# Designing a minibinder against an archaeal DUF86 protein

The target is a DUF86 domain-containing protein from a Candidatus Bathyarchaeota archaeon, and the sequence used here may be just one domain of it.

Target sequence: MAAEIAEMHETTALLSIRKREDFRENLIESIEEILSFSKVILNFLELNTPFKKSRIIECPDVFSCELEDLFGDSARGIEDLILDRLYKKINIKYEKDRNKKFEEYVHDALKLYIEYY

Starting binder, 70 residues: SPFRFYELMIEIYEKLAENQKDPEKAKEMKEILKEIKEIVDKYKSAGKDPSVETVQKMNDKLARAKELAQ

Predicted structure:
């Protein structure tokens, strides 16, 4: 009973870690597919800002903020293209909402990804 | 500033173009960097941010310059 519960808990935690890593890869791929010169841009952000690729799904607001600093008014349009690609990769409908921030879309997608995959 | 990234990239690739042993690649790199600089200077002078399309165009040009530098 206790040993079986502990084993289930450990397996669930490992599965969650795997799903989170898969989702991180999907988000990074979405950025790389949408944003030209993305590998250099992401490296630039890691060297010069608090942004880390390894933490992009924990702190998507940091990425959004730094993208705005780099590209100004264009950042929102770039984010929209990234989110559209990400949602397609995880097979969820992307519904635009003017009141919803980039980080909210990422967190919502991650929650659904963990539940369904 | 929103142009700081592009100004730094231009400087770096200008140095790489100077060290490029293939004169046709060096010439193409320099032409690409001049085009990017003209776009950056235009928007800086106007006090405007470039569109998504213009940002992607500059990024595509940088990607080509990087390819030529290899």
């Amino acid at each position: 009973m206790a040993a079986e519960i502990a084993e289930m808990h450990e397996t669930t935690a490992l599965l969650s870690i795997r799903k989170r890593e898969d989702f991180r890869e999907n988000l990074i791929e979405s950025i790389e597919e949408i944003l030209s010169f993305s590998k250099v841009i992401l490296n630039f952000l890691e060297l010069n800002t608090p942004f880390k690729k390894s933490r992009i799904i924990e702190c998507p607001d940091v990425f959004s903020c730094e993208l705005e600093d780099l590209f100004g008014d264009s950042a929102r349009g770039i984010e929209d293209l990234i989110l559209d690609r990400l949602y397609k990769k995880i097979n969820i409908k992307y519904e635009k909402d003017r009141n919803k921030k980039f980080e909210e879309y990422v967190h919502d997608a991650l929650k659904l990804y963990i539940e369904y995959y | 500033s929103p142009f700081r990234f592009y100004e730094l990239m231009i400087e770096i690739y200008e140095k790489l173009a100077e060290n490029q042993k293939d004169p046709e690649k060096a010439k193409e790199m320099k032409e690409i960097l001049k085009e990017i600089k003209e776009i950056v200077d235009k928007y800086k002078s106007a006090g405007k941010d470039p569109s998504v399309e213009t940002v992607q165009k500059m990024n595509d040009k940088l990607a080509r310059a990087k390819e030529l530098a290899q």

The target site combines helices and loops. Phe37, Val40, Ile41, Phe44, Leu70, Phe71 and Ile78 offer hydrophobic surface, while the stretches around Ser36 and Ser74 offer hydrogen bonds. The starting binder meets this site with helix 1, helix 3 and the loop leading into helix 3.

All structures and binding outcomes here come from computation, with nothing measured. Each round mutates the best design so far, called the reference.

## Round 1: R4I+L62Q

In the R4I+L62Q variant, predicted recognition of the target is far poorer than in the reference. Before the change, binder Arg4 in helix 1 only grazes target Phe44, and binder Leu62 in helix 3 rests on target Phe37. Afterwards the binder cannot be placed with confidence. Putting a polar amide against an aromatic ring is a plausible cause, but the two mutations are not tested separately.

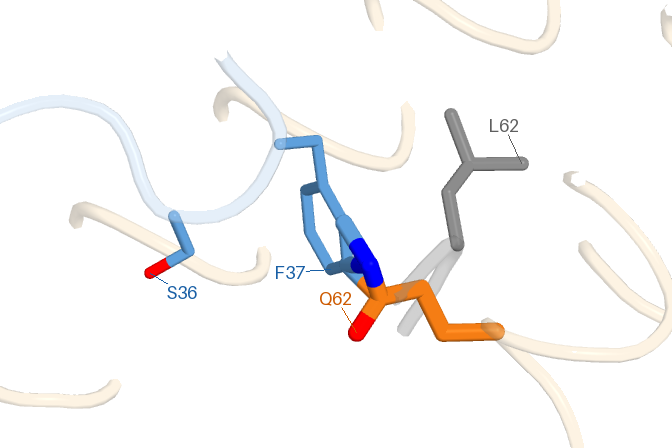
L62Q beside target Ser36 and Phe37, with the old side chain in gray, the new one in orange and target residues in blue. These views use one predicted model apiece and draw its polar contacts as dashes; the text follows the consensus of the predictions, so the two can differ.

## Round 2: K66Y

With K66Y, the binder is predicted to bind far better. Position 66, in binder helix 3, lies against target Phe37 and Val40 as either lysine or tyrosine. A neutral ring may suit this hydrophobic patch better, and it also removes a positive charge near target Lys39. K66Y is carried forward into the reference.

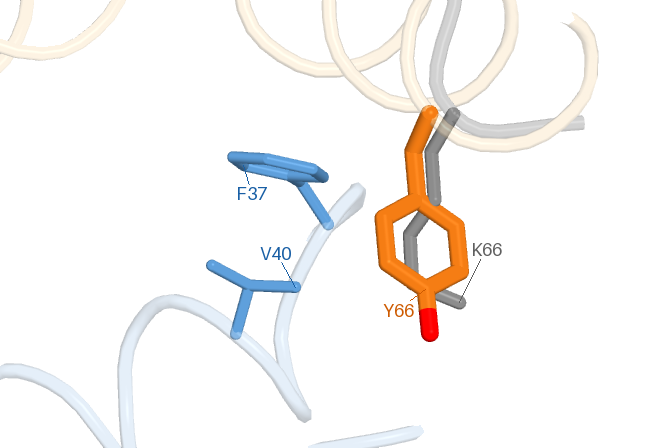
K66Y with target Phe37 and Val40.

## Round 3: N59D

For N59D, we expect binding to be far weaker than the reference's. Binder Asn59, in helix 3, touches target Ser36 and Phe37 and hydrogen-bonds to the Ser36 backbone. Aspartate bonds to the backbone of both and reaches target Leu35, and new contacts appear at binder Ser1 and Ala63.

However, binder Val52 loses its backbone hydrogen bond to target Ser74, and binder Gln56 loses its bond to the target Ser36 backbone. These losses, or the cost of partly burying a charge, may outweigh the gains.

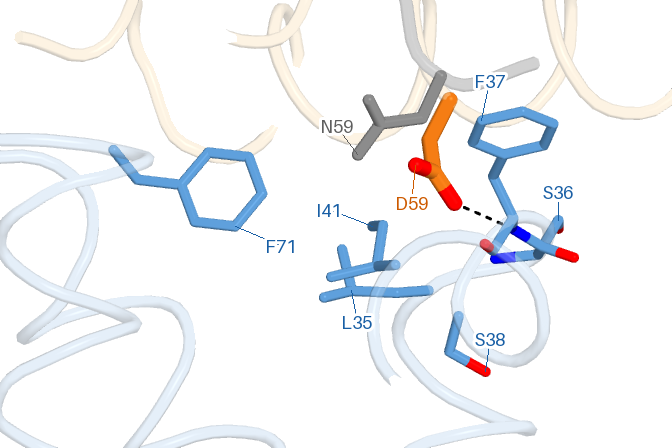
N59D among target Leu35, Ser36, Phe37 and their neighbours.

## Round 4: Q20H

In the Q20H variant, modelled recognition is about equal to that of the reference. Neither residue at this binder loop position makes lasting contact with the target. Binder Met9 loses its contact with target Phe37, at no apparent cost. The reference keeps Gln20.

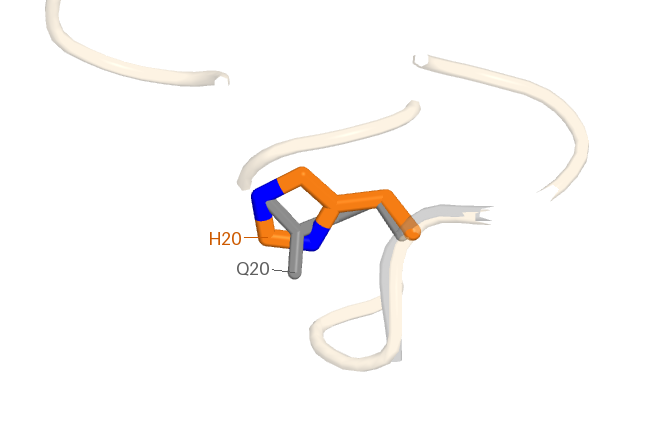
Q20H, with no target residue near enough to draw.

## Round 5: P50M

As for P50M, the binder ends up with far worse predicted binding. Binder position 50, in the loop before helix 3, hydrogen-bonds to target Ser74 through its backbone in both versions, so the contacts do not explain the drop. Proline restricts backbone rotation and may hold this loop in a shape that fits the target.

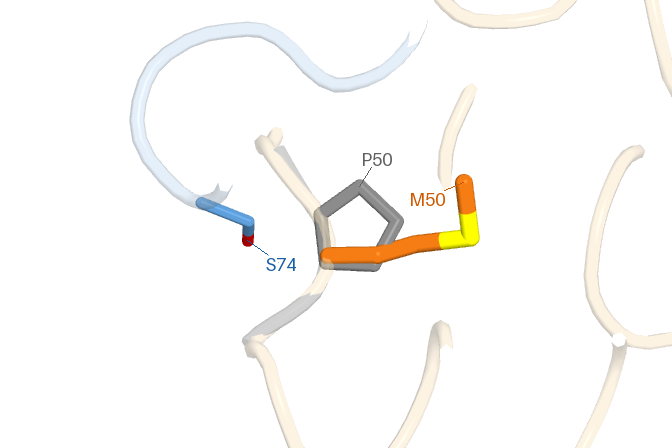
P50M beside target Ser74.

## Round 6: L62F

For L62F, we expect much weaker binding than the reference's. Phenylalanine at binder position 62 still meets target Phe37, but binder Gln56 loses its bond to the target Ser36 backbone, and binder Tyr66 comes off target Val40. The larger ring may displace helix 3, which suggests that size matters here as well as hydrophobicity. Leu62 stays.

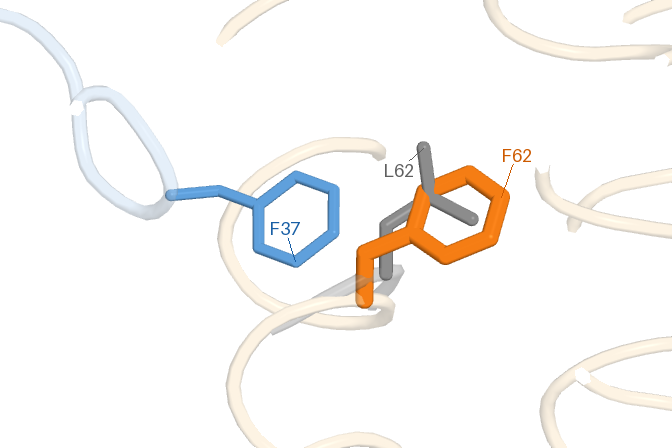
L62F next to target Phe37.

## Round 7: Y66Q

In the Y66Q variant, predicted recognition roughly matches the reference's. Binder Gln66 keeps the contact with target Phe37 and gives up target Val40. An aromatic ring therefore seems dispensable, and the gain in round 2 may owe more to removing lysine's charge. The reference retains Tyr66.

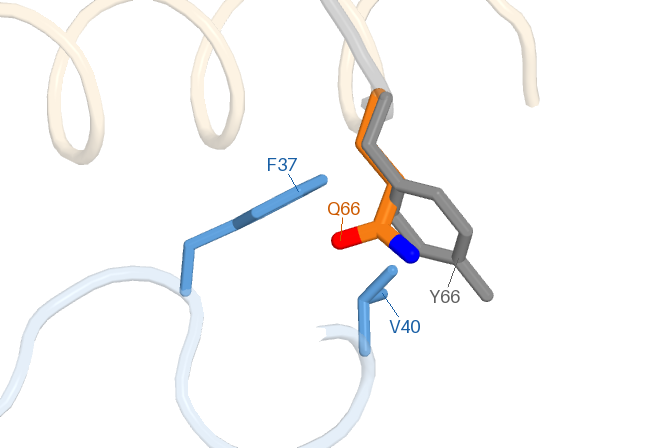
Y66Q with target Phe37 and Val40.

## Round 8: S1D+D60L

With S1D+D60L, the binder is computed to bind far worse. Binder Asp60, in helix 3, hydrogen-bonds to target Ser36, whereas leucine can only lean against it. At the binder's N-terminus, Ser1 brushes target Asp69, and its replacement brushes both Asp69 and Leu70. The lost hydrogen bond, the new negative charge near target Asp69, or both could be responsible.

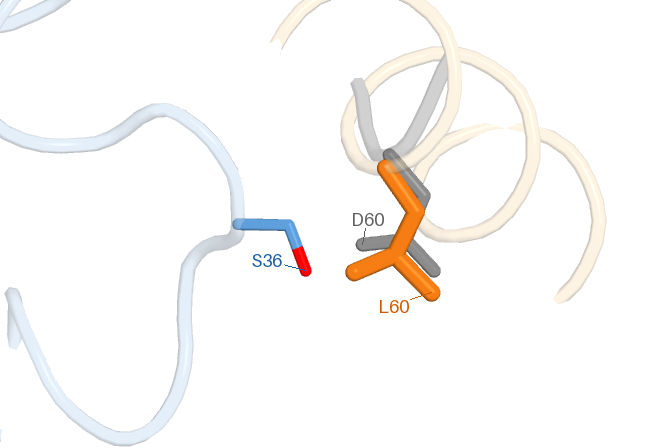
D60L beside target Ser36.

## Round 9: Y43T

For Y43T, we expect binding to be stronger than the reference's. Position 43 is in binder helix 2, and neither tyrosine nor threonine has a persistent target contact, so the interface offers no direct explanation. An effect on how the binder's helices settle together is possible. Y43T joins K66Y in the reference.

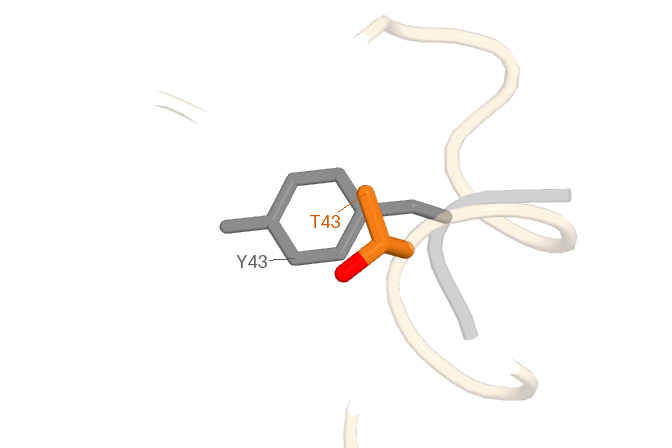
Y43T, with no target residue close enough to show.

## Round 10: R4K+N59D

In the R4K+N59D variant, predicted recognition is poorer than in the reference. Binder position 4 has no stable target contact as arginine or lysine. In this reference, binder Asn59 simply rests on target Ser36. Aspartate instead touches target Leu35 and Phe37 and bonds to the Phe37 backbone, while binder Ala63 gains contact with target Ser36. As in round 3, added contacts do not ensure a better prediction, although R4K may share the blame.

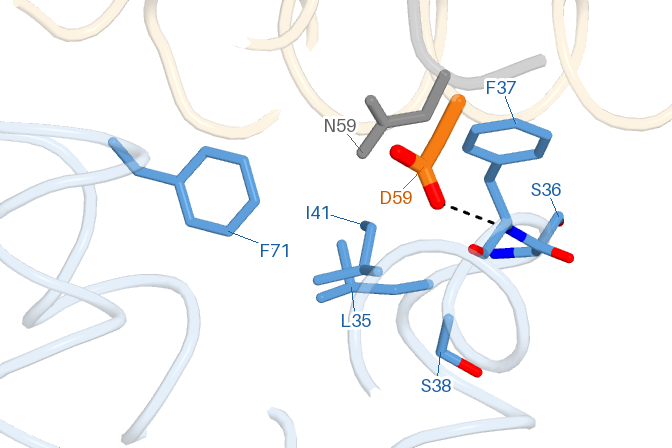
N59D with nearby target residues, including Leu35, Ser36 and Phe37.

## Round 11: E14Q

As for E14Q, the binder is predicted to bind about as well as before. Binder position 14, in helix 1, does not consistently touch the target as either acid or amide, which probably explains why its charge matters little. The mutation is not kept.

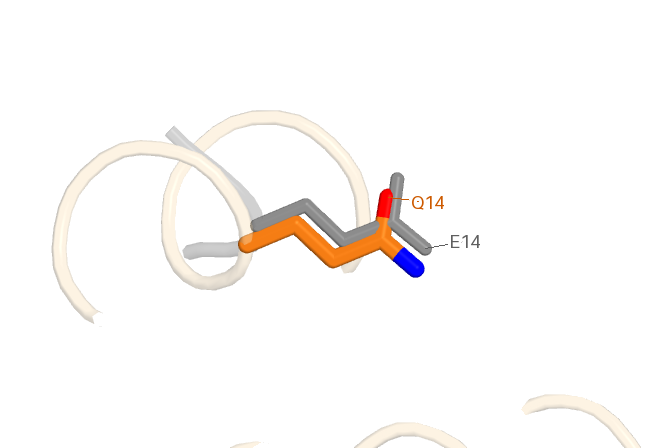
E14Q, with no target residue within drawing range.

## Round 12: Q56L+N59D

For Q56L+N59D, we expect stronger binding than the reference's. In binder helix 3, position 56 trades a hydrogen bond to the target Ile34 backbone for hydrophobic contact with target Ile78. Binder position 59 goes from touching target Ser36 to lying along Leu35, Ser36 and Phe37, bonding to the backbone of the latter two. Binder Ala63 gains target Ser36, and binder Val52 lets go of target Ile78.

A carboxylate is a good partner for backbone NH groups, yet both earlier N59D variants fare poorly. Leucine may seat the helix so that these bonds pay off, though Q56L is not tested alone. Both mutations enter the reference.

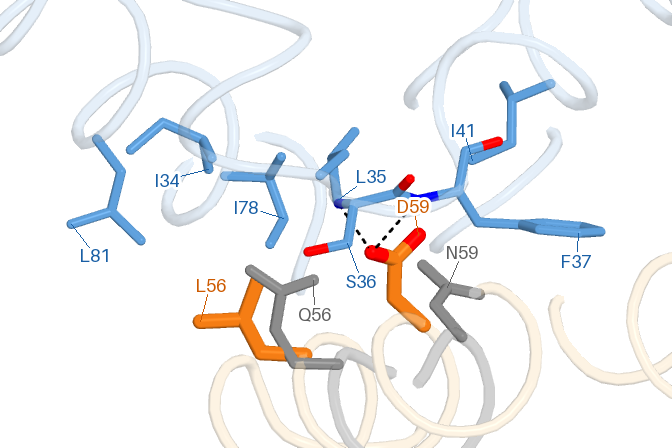
Q56L+N59D with target residues including Ile34, Leu35, Ser36, Phe37 and Ile78.

## Round 13: L56A

In the L56A variant, modelled recognition is far poorer than in the reference. Binder Leu56 reaches target Ile78, but with alanine no reliable binding arrangement emerges. A methyl group is presumably too short to fill the space. This single mutation supports leucine as an anchor in the present design.

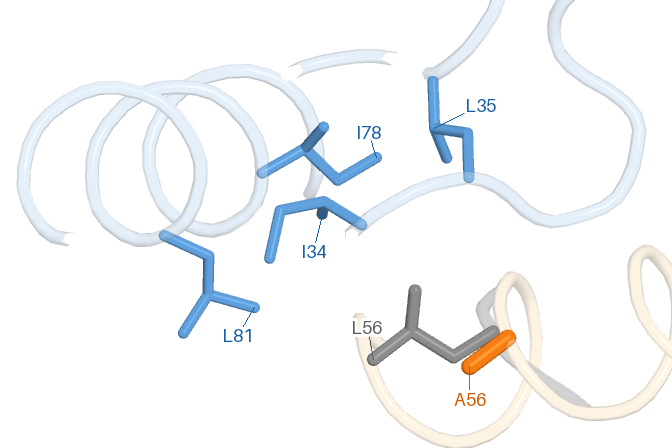
L56A near target Ile34, Leu35, Ile78 and Leu81.

## Round 14: D49N+V52M

With D49N+V52M, the binder ends up with worse predicted binding. Binder loop residue Asp49 lies against target Asp73 and bonds to its backbone despite their like charges. Asparagine removes the repulsion but loses the bond and nearly all contact.

In binder helix 3, Met52 keeps valine's backbone bond to target Ser74, while its packing shifts from target Ser74 and Gly77 to Gly77, Ile78 and Leu81. Binder Leu56 loses target Ile78, perhaps crowded out by the longer side chain. Either mutation could account for the decline.

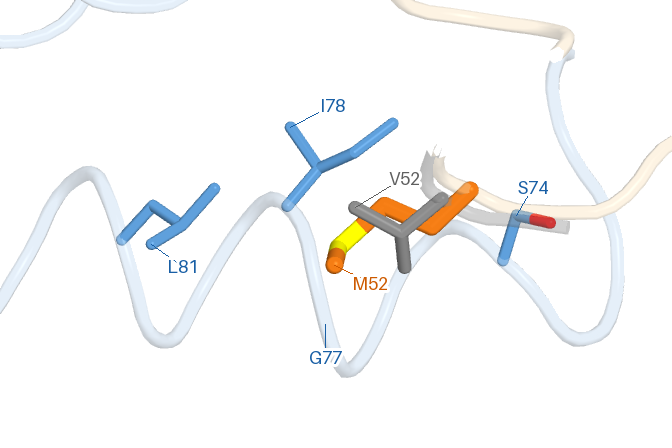
V52M with target Ser74, Gly77, Ile78 and Leu81.

## Round 15: D49E+L56M

For D49E+L56M, we expect binding to be weaker than the reference's. Binder Glu49 keeps the backbone bond and the unfavorable charge pairing with target Asp73, but no longer nestles against it. Binder Met56 meets target Ile34 and Leu81 instead of Ile78, which passes to binder Val52. Binder Tyr66 also loses target Phe37. Both replacements are longer and more flexible and may loosen the fit, though their effects cannot be separated.

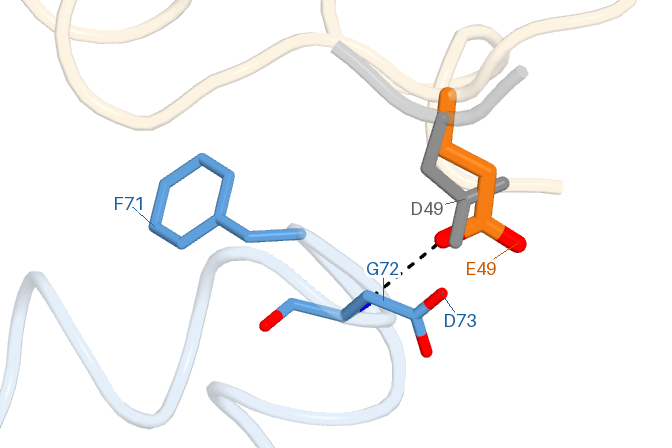
D49E beside target Phe71, Gly72 and Asp73.

## Round 16: V52I+D59E

In the V52I+D59E variant, predicted recognition is much poorer than in the reference. Binder Ile52 preserves valine's contacts with target Ser74 and Gly77. Binder Glu59 keeps target Leu35 and Phe37 but loses both packing and bonding at Ser36. Elsewhere, binder Leu56 leaves target Ile78, and binder Ala63 leaves target Phe37. Each mutation adds just one carbon, and either may push helix 3 out of position.

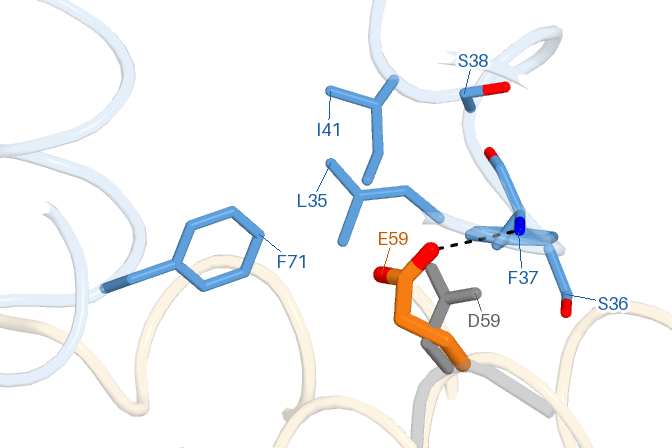
D59E among target Leu35, Ser36, Phe37 and their neighbours.

## Round 17: L8F+Y66R

As for L8F+Y66R, the binder is predicted to bind worse. Position 8, in binder helix 1, contacts target Phe44 before and after, and binder Met9 gains target Val40. Binder Arg66 still covers target Phe37 and Val40, but lacks the hydrogen bond that Tyr66 makes to target Lys39 in this reference. A penalty for positive charge here would fit rounds 2 and 7, although the bulkier binder Phe8 may also contribute.

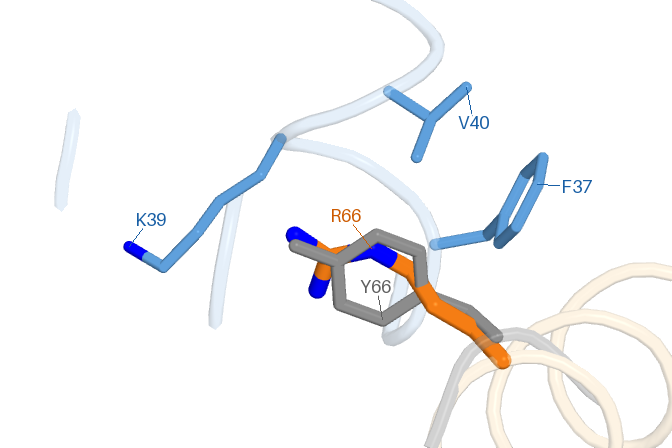
Y66R with target Phe37, Lys39 and Val40.

## What this target wants from a binder

The best design is the one from round 12, which carries Y43T+Q56L+N59D+K66Y. It is predicted to bind far better than the start, and its interface is modelled with confidence.

Final binder: SPFRFYELMIEIYEKLAENQKDPEKAKEMKEILKEIKEIVDKTKSAGKDPSVETVLKMDDKLARAYELAQ

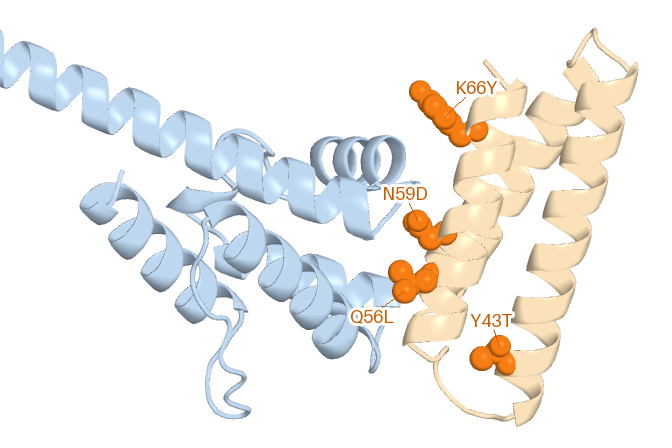
The whole final complex, with the target in pale blue, the binder in pale orange and side chains that differ from the start as orange spheres.

The predictions favor broad hydrophobic coverage around target Phe37. Binder Phe5 spans target Phe37, Ile41, Phe44 and Leu70, with binder Leu8, Met9 and Tyr13 alongside, while binder Pro2 and Val55 meet target Phe71. None of these is mutated alone, so their roles rest on the modelled structure. The evidence is firmer for binder Leu56 against target Ile78 and binder Leu62 against target Phe37: shrinking the first to alanine or enlarging the second to phenylalanine sharply weakens predicted binding.

For the polar contacts, the predictions favor short side chains. Binder Asp49 bonds to the target Asp73 backbone, and binder Asp60 to target Ser36. Binder Asp59 engages the backbone of target Ser36 and Phe37, but is favored only alongside Leu56. Binder Pro50 and Val52 present their backbone to target Ser74. Binder position 66 does best with a neutral residue, tyrosine or glutamine, and Thr43 helps from outside the interface.

The predictions argue against replacing binder Pro50 or placing a positive charge at position 66. Less certainly, because the evidence comes from paired mutations, they also disfavor larger side chains at binder positions 49, 52 and 59, a nonpolar one at 60 and a polar one at 62.